A glutamine stands in the middle of the binding site, a polar side chain flanked by leucines on one helix of an anti-sigma-factor antagonist from Methylovorus. The binder that approaches it is a 116-residue nanobody.

Target sequence: MTITVNINGAMGHVVIEGEMTIFEAAEYHAALLPPVTQCHTLELDLTNVTEIDTSGLQLLVSAKLRSQQTGSTLSITGHSETVQQVLDATDLAGFFGDQVVLTASE

Starting nanobody: QVQLQESGGGLVQPGGSLRLSCAASGDISNLLFMGWYRQSPGKQRELVATILNLGGIDHVYSVKGRFTISRENAKNAWYLQMNSLKPEDTGVYYCHAKLLFRPSSWGQGTQVTVSS

Structure prediction before any mutation:
């Protein structure tokens, strides 16, 4: 599991690879929430996330809610097929406000 | 399946306070987050405050420091304490719950009017 954070001015880019599950929750929380509060715009790339459970979803929700509280922007710029399926099944894609337009299942 | 009922709205003078209540009925076993939104005349519905339970700890997100959200788990209820109310706080306040695997659930709204 790998989290890469790149900040350029008010813009942040976070890449998460591997599993977003209960066993990694503290690591994701520690790495993800500071960029949300530091940046005006944060892009989150989940293209290589191989597994996500309820705790991983709650961390994503937590990050989005924090951005709304501070007036910053958080968007998801890429989904793995696994993440896309979970967001669709839980009906959370609209909450993040970023749709993968290229999804053929639409 | 989940029904939300707001109460506590009304007419209040500027500087006054109101406490809104939301009671949830039905199965809330998959509740992810809950809170309050409002819609002022001519505007879109906007977030006021929400609670997310993560790892057994409630995380509170409130847009305004004058507004405090709280919950009472034994009653499946949550509350919005609104202090120092201003005319711009006038609007319809909606209770909101998001359960996994379901679209968001909304109450019917309670009117808050701040006017002298």
């Amino acid at each position: 599991m790998t989290i890469t954070v790149n900040i350029n001015g008010a813009m942040g880019h976070v890449v998460i690879e591997g599993e977003m599950t209960i066993f990694e929750a503290a690591e994701y929380h520690a790495a993800l929430l500071p960029p949300v509060t530091q940046c005006h715009t944060l892009e989150l790339d989940l293209t290589n996330v191989t597994e996500i459970d309820t705790s991983g979803l709650q961390l994503l929700v937590s990050a989005k809610l924090r951005s709304q509280q501070t007036g910053s922007t958080l968007s998801i710029t890429g989904h793995s097929e696994t993440v896309q399926q979970v967001l669709d099944a839980t009906d959370l894609a609209g909450f993040f406000g970023d749709q993968v337009v290229l999804t053929a299942s639409e | 399946q989940v029904q939300l009922q707001e109460s506590g709205g009304g007419l209040v003078q500027p500087g006054g306070s109101l406490r809104l209540s939301c009671a949830a009925s039905g199965d809330i076993s998959n509740l992810l987050f809950m809170g309050w939104y409002r819609q002022s005349p001519g505007k879109q519905r906007e977030l006021v405050a929400t609670i997310l339970n993560l790892g057994g700890i409630d995380h509170v997100y409130s847009v305004k420091g004058r507004f405090t959200i709280s919950r009472e788990n034994a009653k499946n209820a949550w509350y919005l304490q609104m202090n120092s109310l201003k005319p711009e706080d006038t609007g319809v306040y909606y209770c909101h719950a998001k359960l996994l695997f379901r679209p968001s659930s909304w109450g019917q709204g309670t009117q808050v009017t701040v006017s002298s």

All structures and binding outcomes described here come from computation, and none from experiment. Residues are numbered sequentially along each chain rather than by an antibody scheme.

The glutamine, target Q58, initially meets binder L32 of CDR1 and L52, N53 and L54 of CDR2. Binder F33 lies against target V61 and F95, while CDR3 gathers around target T90. Each step mutates the nanobody and is compared with the reference, the best design up to that point.

## Step 1: positions 32 and 54

The change is L32W in CDR1 with L54S in CDR2, and the predicted hold on the target is looser. Both leucines rest against target Q58 in the reference, whereas the variant cannot be placed reliably. Tryptophan may crowd the glutamine, or serine may leave too little nonpolar surface beside it. The starting design remains the reference.

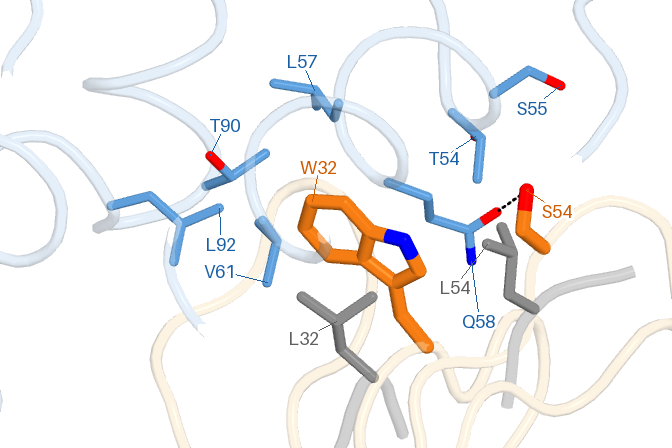
L32W and L54S near target L57, Q58 and V61, with old side chains in gray, new ones in orange and target residues in blue. These views use one predicted model apiece and draw its polar contacts as dashes; the text follows the consensus of the predictions, so the two can differ.

## Step 2: positions 98, 99 and 100

Introducing K98Y, L99Q and L100N into CDR3 weakens predicted affinity and leaves the binding mode uncertain. In the reference, binder K98 hydrogen-bonds to the backbone of target T90 and leans on L92. Binder L100 covers T90, and L99 has no lasting contact. Removing both the amine and the nonpolar cover plausibly loosens the loop. None of the mutations is kept.

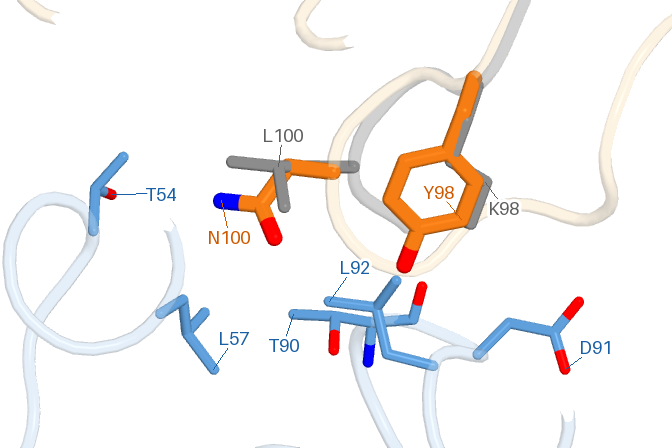
K98Y and L100N, laid onto the reference pose, near target T90, D91 and L92.

## Step 3: positions 32 and 50

The variant carrying L32W and, in CDR2, T50V shows a large loss in predicted affinity. The original residues contact target Q58 and L65 respectively, but no dependable complex emerges for their replacements. Valine is about the size of threonine, so the recurring tryptophan is a natural suspect, although the lost hydroxyl could also matter. The reference stands.

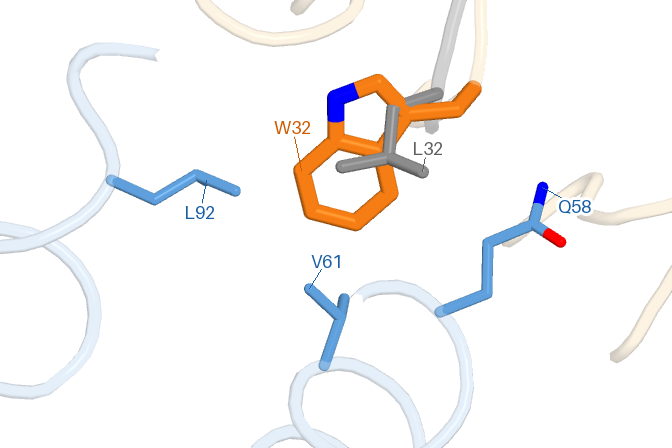
L32W, laid onto the reference pose, near target Q58, V61 and L92.

## Step 4: positions 50, 52 and 55

Applied together in CDR2, T50S, L52D and G55N yield a binder predicted to be tighter. Binder L52 lay across target Q58, V61, S62 and L65. The aspartate retains the L65 contact and hydrogen-bonds to Q58 and S62. Binder S50 now only grazes L65, and position 55 trades a faint contact with Q58 for one with target H29. Elsewhere, the binder's L32 gains a backbone hydrogen bond to Q58 and its F33 reaches L65.

A carboxylate can satisfy amide and hydroxyl groups that leucine merely covers, which may explain the gain, though the mutations are not tested separately. This variant becomes the reference.

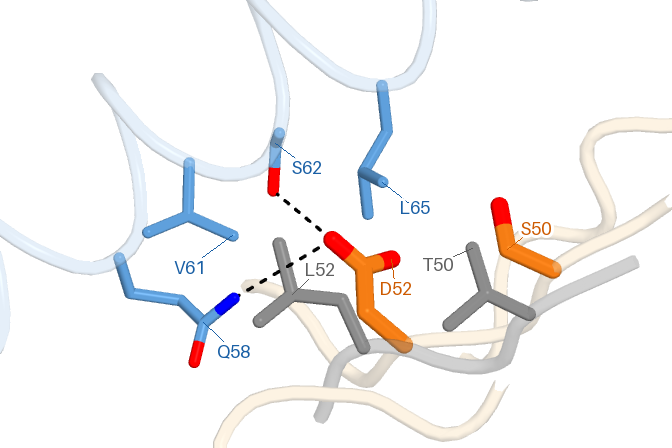
L52D and T50S near target Q58, V61, S62 and L65.

## Step 5: positions 33, 55 and 98

With F33V, N55S and K98N, the modelled hold is much looser, and no trustworthy placement is found. In the reference, binder F33 spans target V61, L65 and F95, and N55 brushes H29. Binder K98 adds a salt bridge with target D91 to its T90 and L92 contacts. Valine is probably too short for the hydrophobic patch, and asparagine lacks lysine's reach and charge. All three are discarded.

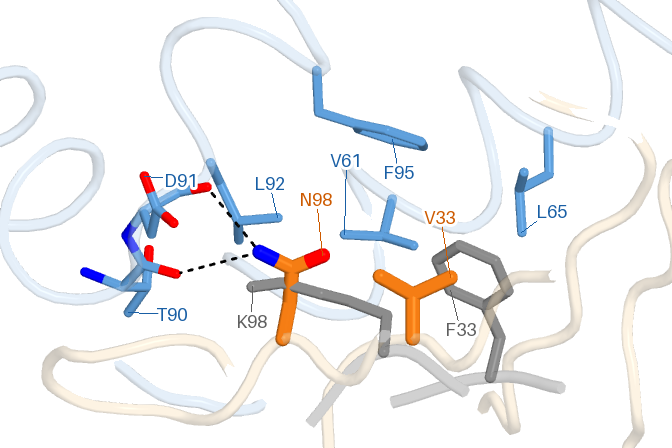
F33V and K98N near target V61, L65, T90, D91, L92 and F95.

## Step 6: positions 50, 54 and 100

The combination of S50G, L54F and L100F lowers expected affinity. Binder G50 loses the faint contact with target L65. Binder F54 keeps the leucine's contacts with target H29, Q58 and L59 and adds A25, while F100 leaves target T90 for T54 and L57. In the framework, binder V63 meets target Q68, but binder Y61 and S62 both release target Q69. The new contacts apparently fail to repay those lost, and the reference is unchanged.

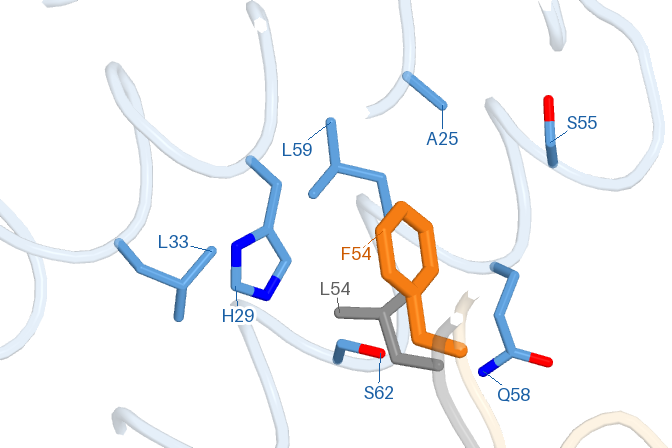
L54F near target A25, H29, Q58 and L59.

## Step 7: positions 101 and 102

The CDR3 variant F101Y with R102Q gains predicted affinity. Binder Y101 keeps the phenylalanine's contact with target T90 and extends to A89. Binder Q102, like the arginine, only skims target T90 and D91. The added contact suggests tyrosine as the contributor, without isolating it. Both mutations enter the reference.

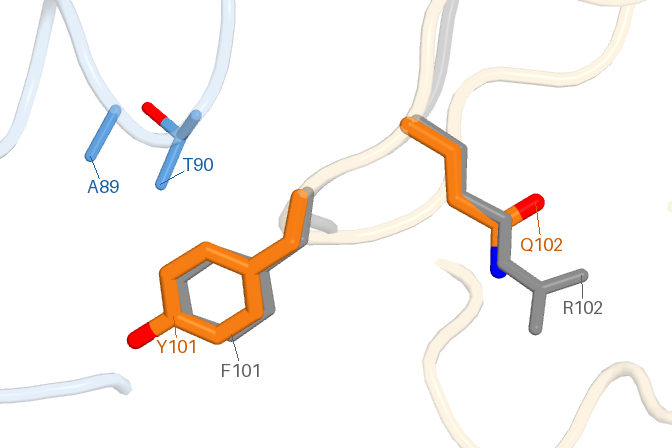
F101Y and R102Q near target A89 and T90.

## Step 8: positions 31, 32 and 100

Introducing L31Y, L32F and L100Y yields a far looser binder in the prediction, with no well-defined complex. In the reference, binder L31 has no persistent contact, L32 forms a backbone hydrogen bond to target Q58, and L100 rests on target T90. Larger rings might displace either loop from its partner, but the responsible position cannot be identified. The leucines are retained.

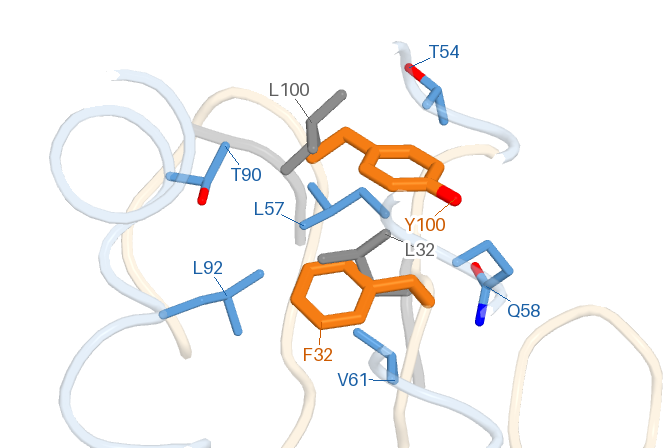
L100Y and L32F, laid onto the reference pose, near target L57, Q58 and T90.

## Step 9: positions 33, 55 and 102

The mutations are F33W, N55M and the reversion Q102R, and the computed hold is tighter. Binder W33 preserves the contacts with target V61, L65 and F95 and also reaches L92. Binder M55 lies along target A25, A26 and H29, where asparagine only brushed the histidine. The restored R102 stays marginal, near target T90.

The broad indole and the long, flexible methionine both appear to bury more nonpolar surface, though their shares are unknown. All three mutations carry into the new reference.

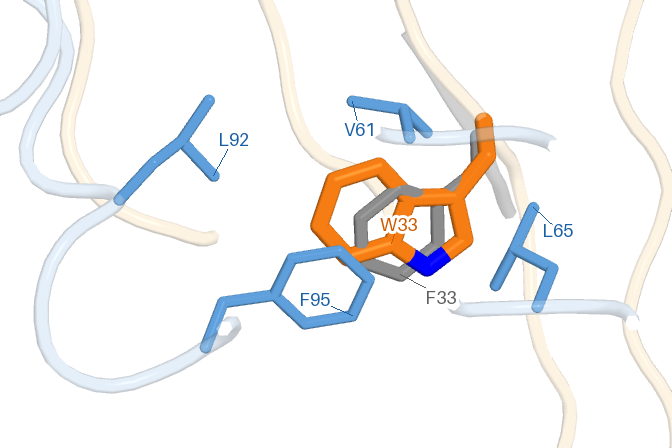
F33W near target V61, L65, L92 and F95.

## Step 10: positions 52 and 54

Pairing D52E with L54I weakens predicted affinity. Binder E52 still contacts target S62 and L65 and gains a salt bridge with R66, but loses the hydrogen bond to Q58. Binder I54 retains target L59 while giving up H29 and Q58.

The whole nanobody shifts. Its L32 loses the bond to Q58, and its L47 leaves target Q68. Binder M55 exchanges target A26 for S55 and a backbone bond to Q58, and binder V63 meets target Q69. The salt bridge seems poor compensation for the disturbed arrangement around Q58, and neither mutation is kept.

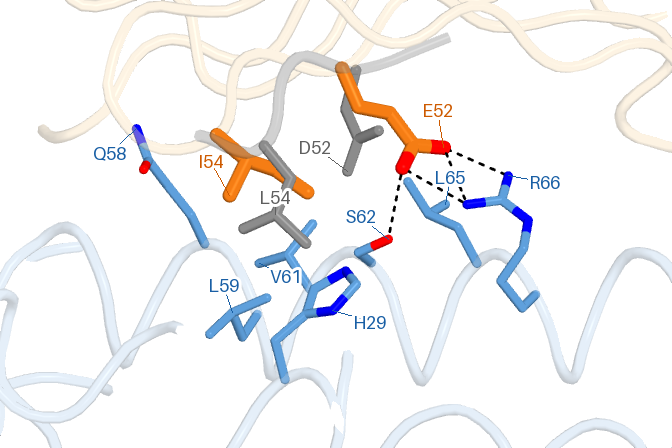
D52E and L54I near target Q58, L59, S62 and R66.

## Step 11: positions 33, 50 and 55

The variant W33F, S50T, M55G suffers a large loss in computed affinity and cannot be positioned with confidence. Phenylalanine previously fell short of target L92, glycine has no side chain to lay along target A25, A26 and H29, and threonine adds bulk near target L65. All three are starting residues, so their value may depend on their surroundings, which now include binder D52. The reference is retained.

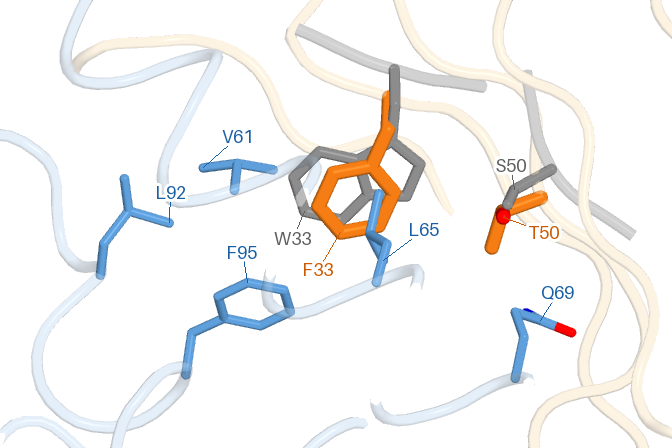
W33F and S50T near target V61, L65, L92 and F95.

## Step 12: positions 53, 100 and 101

Together, N53G, L100V and Y101S yield a binder expected to be much looser, with an unresolved binding mode. In the reference, binder N53 only grazes target Q58, L100 contacts target T54 and T90, and Y101 covers A89 and T90. Shortening both CDR3 side chains probably uncovers T90, while glycine may make CDR2 more flexible. None is adopted.

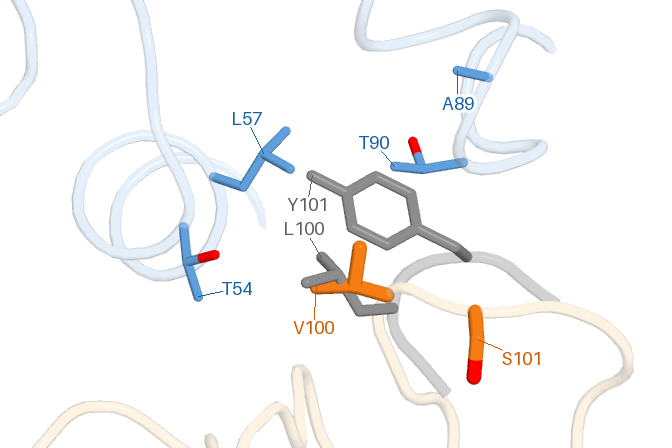
L100V and Y101S near target T54, A89 and T90.

## Step 13: positions 100 and 102

With L100F and R102I, the predicted hold is looser. Binder F100 keeps target T54 but abandons T90 for L57, and I102 loses the arginine's slight contact with T90. Binder L32 gains packing against target Q58. Phenylalanine also leaves T90 in step 6, which suggests that leucine better fits this spot. The reference stays as it is.

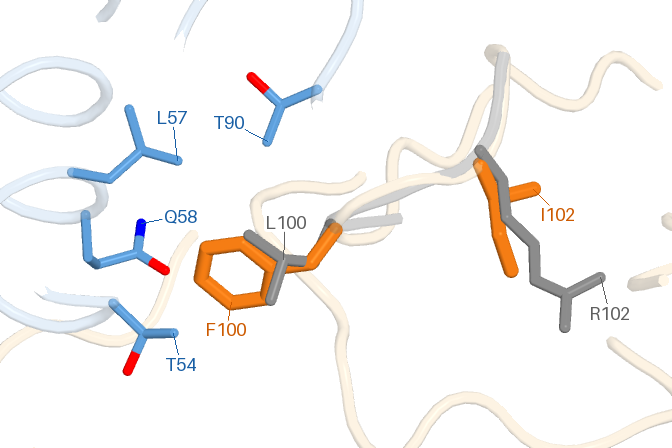
L100F and R102I near target T54, L57, Q58 and T90.

## Step 14: positions 50 and 102

Combining S50G with R102Y sharply weakens modelled affinity, and no reliable complex is obtained. Binder S50 and R102 make only glancing contacts, with target L65 and T90 respectively, so the contacts do not explain a loss this large. Both mutations are dropped.

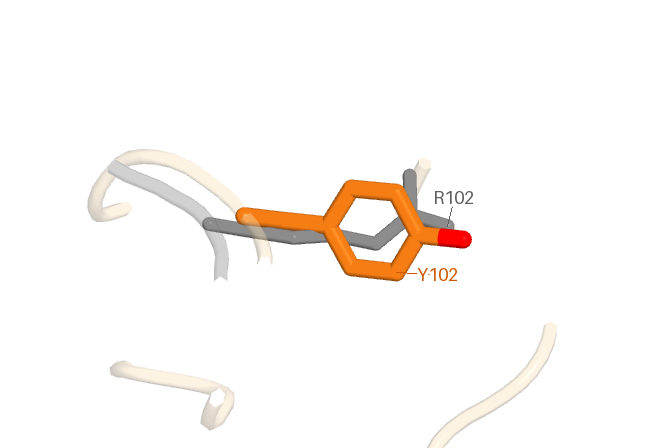
R102Y, laid onto the reference pose, with no target residue close enough to be drawn.

## Step 15: positions 32 and 52

The variant L32Y with D52N shows a large predicted loss in affinity, and its placement is uncertain. Both original residues hydrogen-bond to target Q58, and D52 also bonds to target S62. Asparagine preserves aspartate's shape but removes the charge and turns an acceptor into a donor. Tyrosine again puts a ring at position 32. Either could upset this polar network, and the reference is kept.

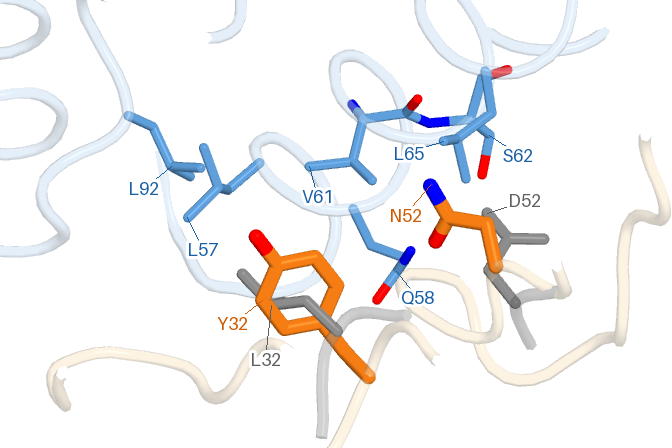
D52N and L32Y, laid onto the reference pose, near target Q58, V61, S62 and L65.

## Step 16: positions 52, 53 and 98

Applying D52E, N53H and K98E yields a far looser predicted binder with no credible placement. Glutamate lengthens the side chain that bonds to target Q58 and S62, and histidine enlarges a marginal neighbour of Q58. Binder E98 cannot donate lysine's hydrogen bond to the target T90 backbone and may repel nearby D91. D52E still allows a defined complex in step 10, so its partners here may add to the damage. None is retained.

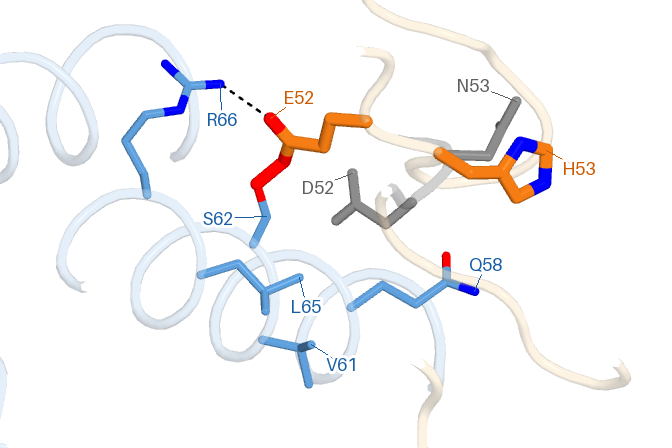
D52E and N53H near target Q58, S62, L65 and R66.

## What the target asks of a binder

The best design is the variant from step 9. It carries F33W, T50S, L52D, G55M and F101Y, is predicted to bind far better than the starting nanobody, and has a confidently modelled interface.

Final nanobody: QVQLQESGGGLVQPGGSLRLSCAASGDISNLLWMGWYRQSPGKQRELVASIDNLMGIDHVYSVKGRFTISRENAKNAWYLQMNSLKPEDTGVYYCHAKLLYRPSSWGQGTQVTVSS

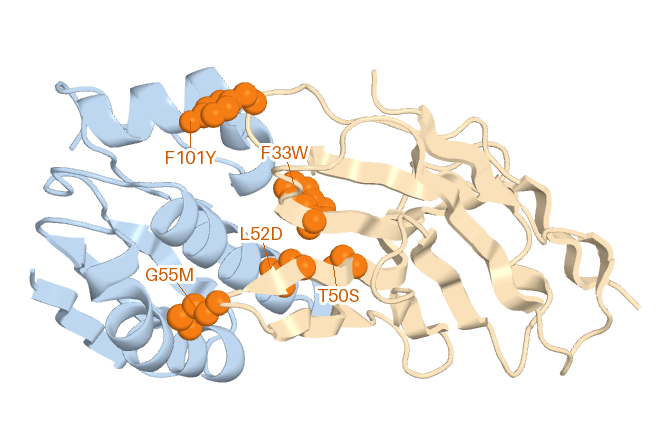
The final complex, with the target in pale blue, the binder in pale orange and side chains that differ from the start as orange spheres.

The predictions favor a polar centre surrounded by well-fitted nonpolar contacts. At the centre, binder position 52 suits a short carboxylate that bonds to target Q58 and S62, supported by L32 and L54 around Q58. Position 33 suits a large aromatic over target V61, L65, L92 and F95, and position 55 a long nonpolar chain against A25, A26 and H29.

In CDR3, the favored residues are K98, donating a hydrogen bond to the target T90 backbone, with L100 and Y101 covering that threonine and its neighbours. The framework also contributes, through binder L47, Y61 and S62 along target L65, R66, Q68 and Q69.

The predictions disfavor aromatics at binder positions 32 and 100, glutamate or asparagine at 52, glycine at 50, replacement of L54 or K98, and small side chains at 33 or 101. Because every step combines mutations, these preferences are inferences from groups of changes and remain unproven for any single position.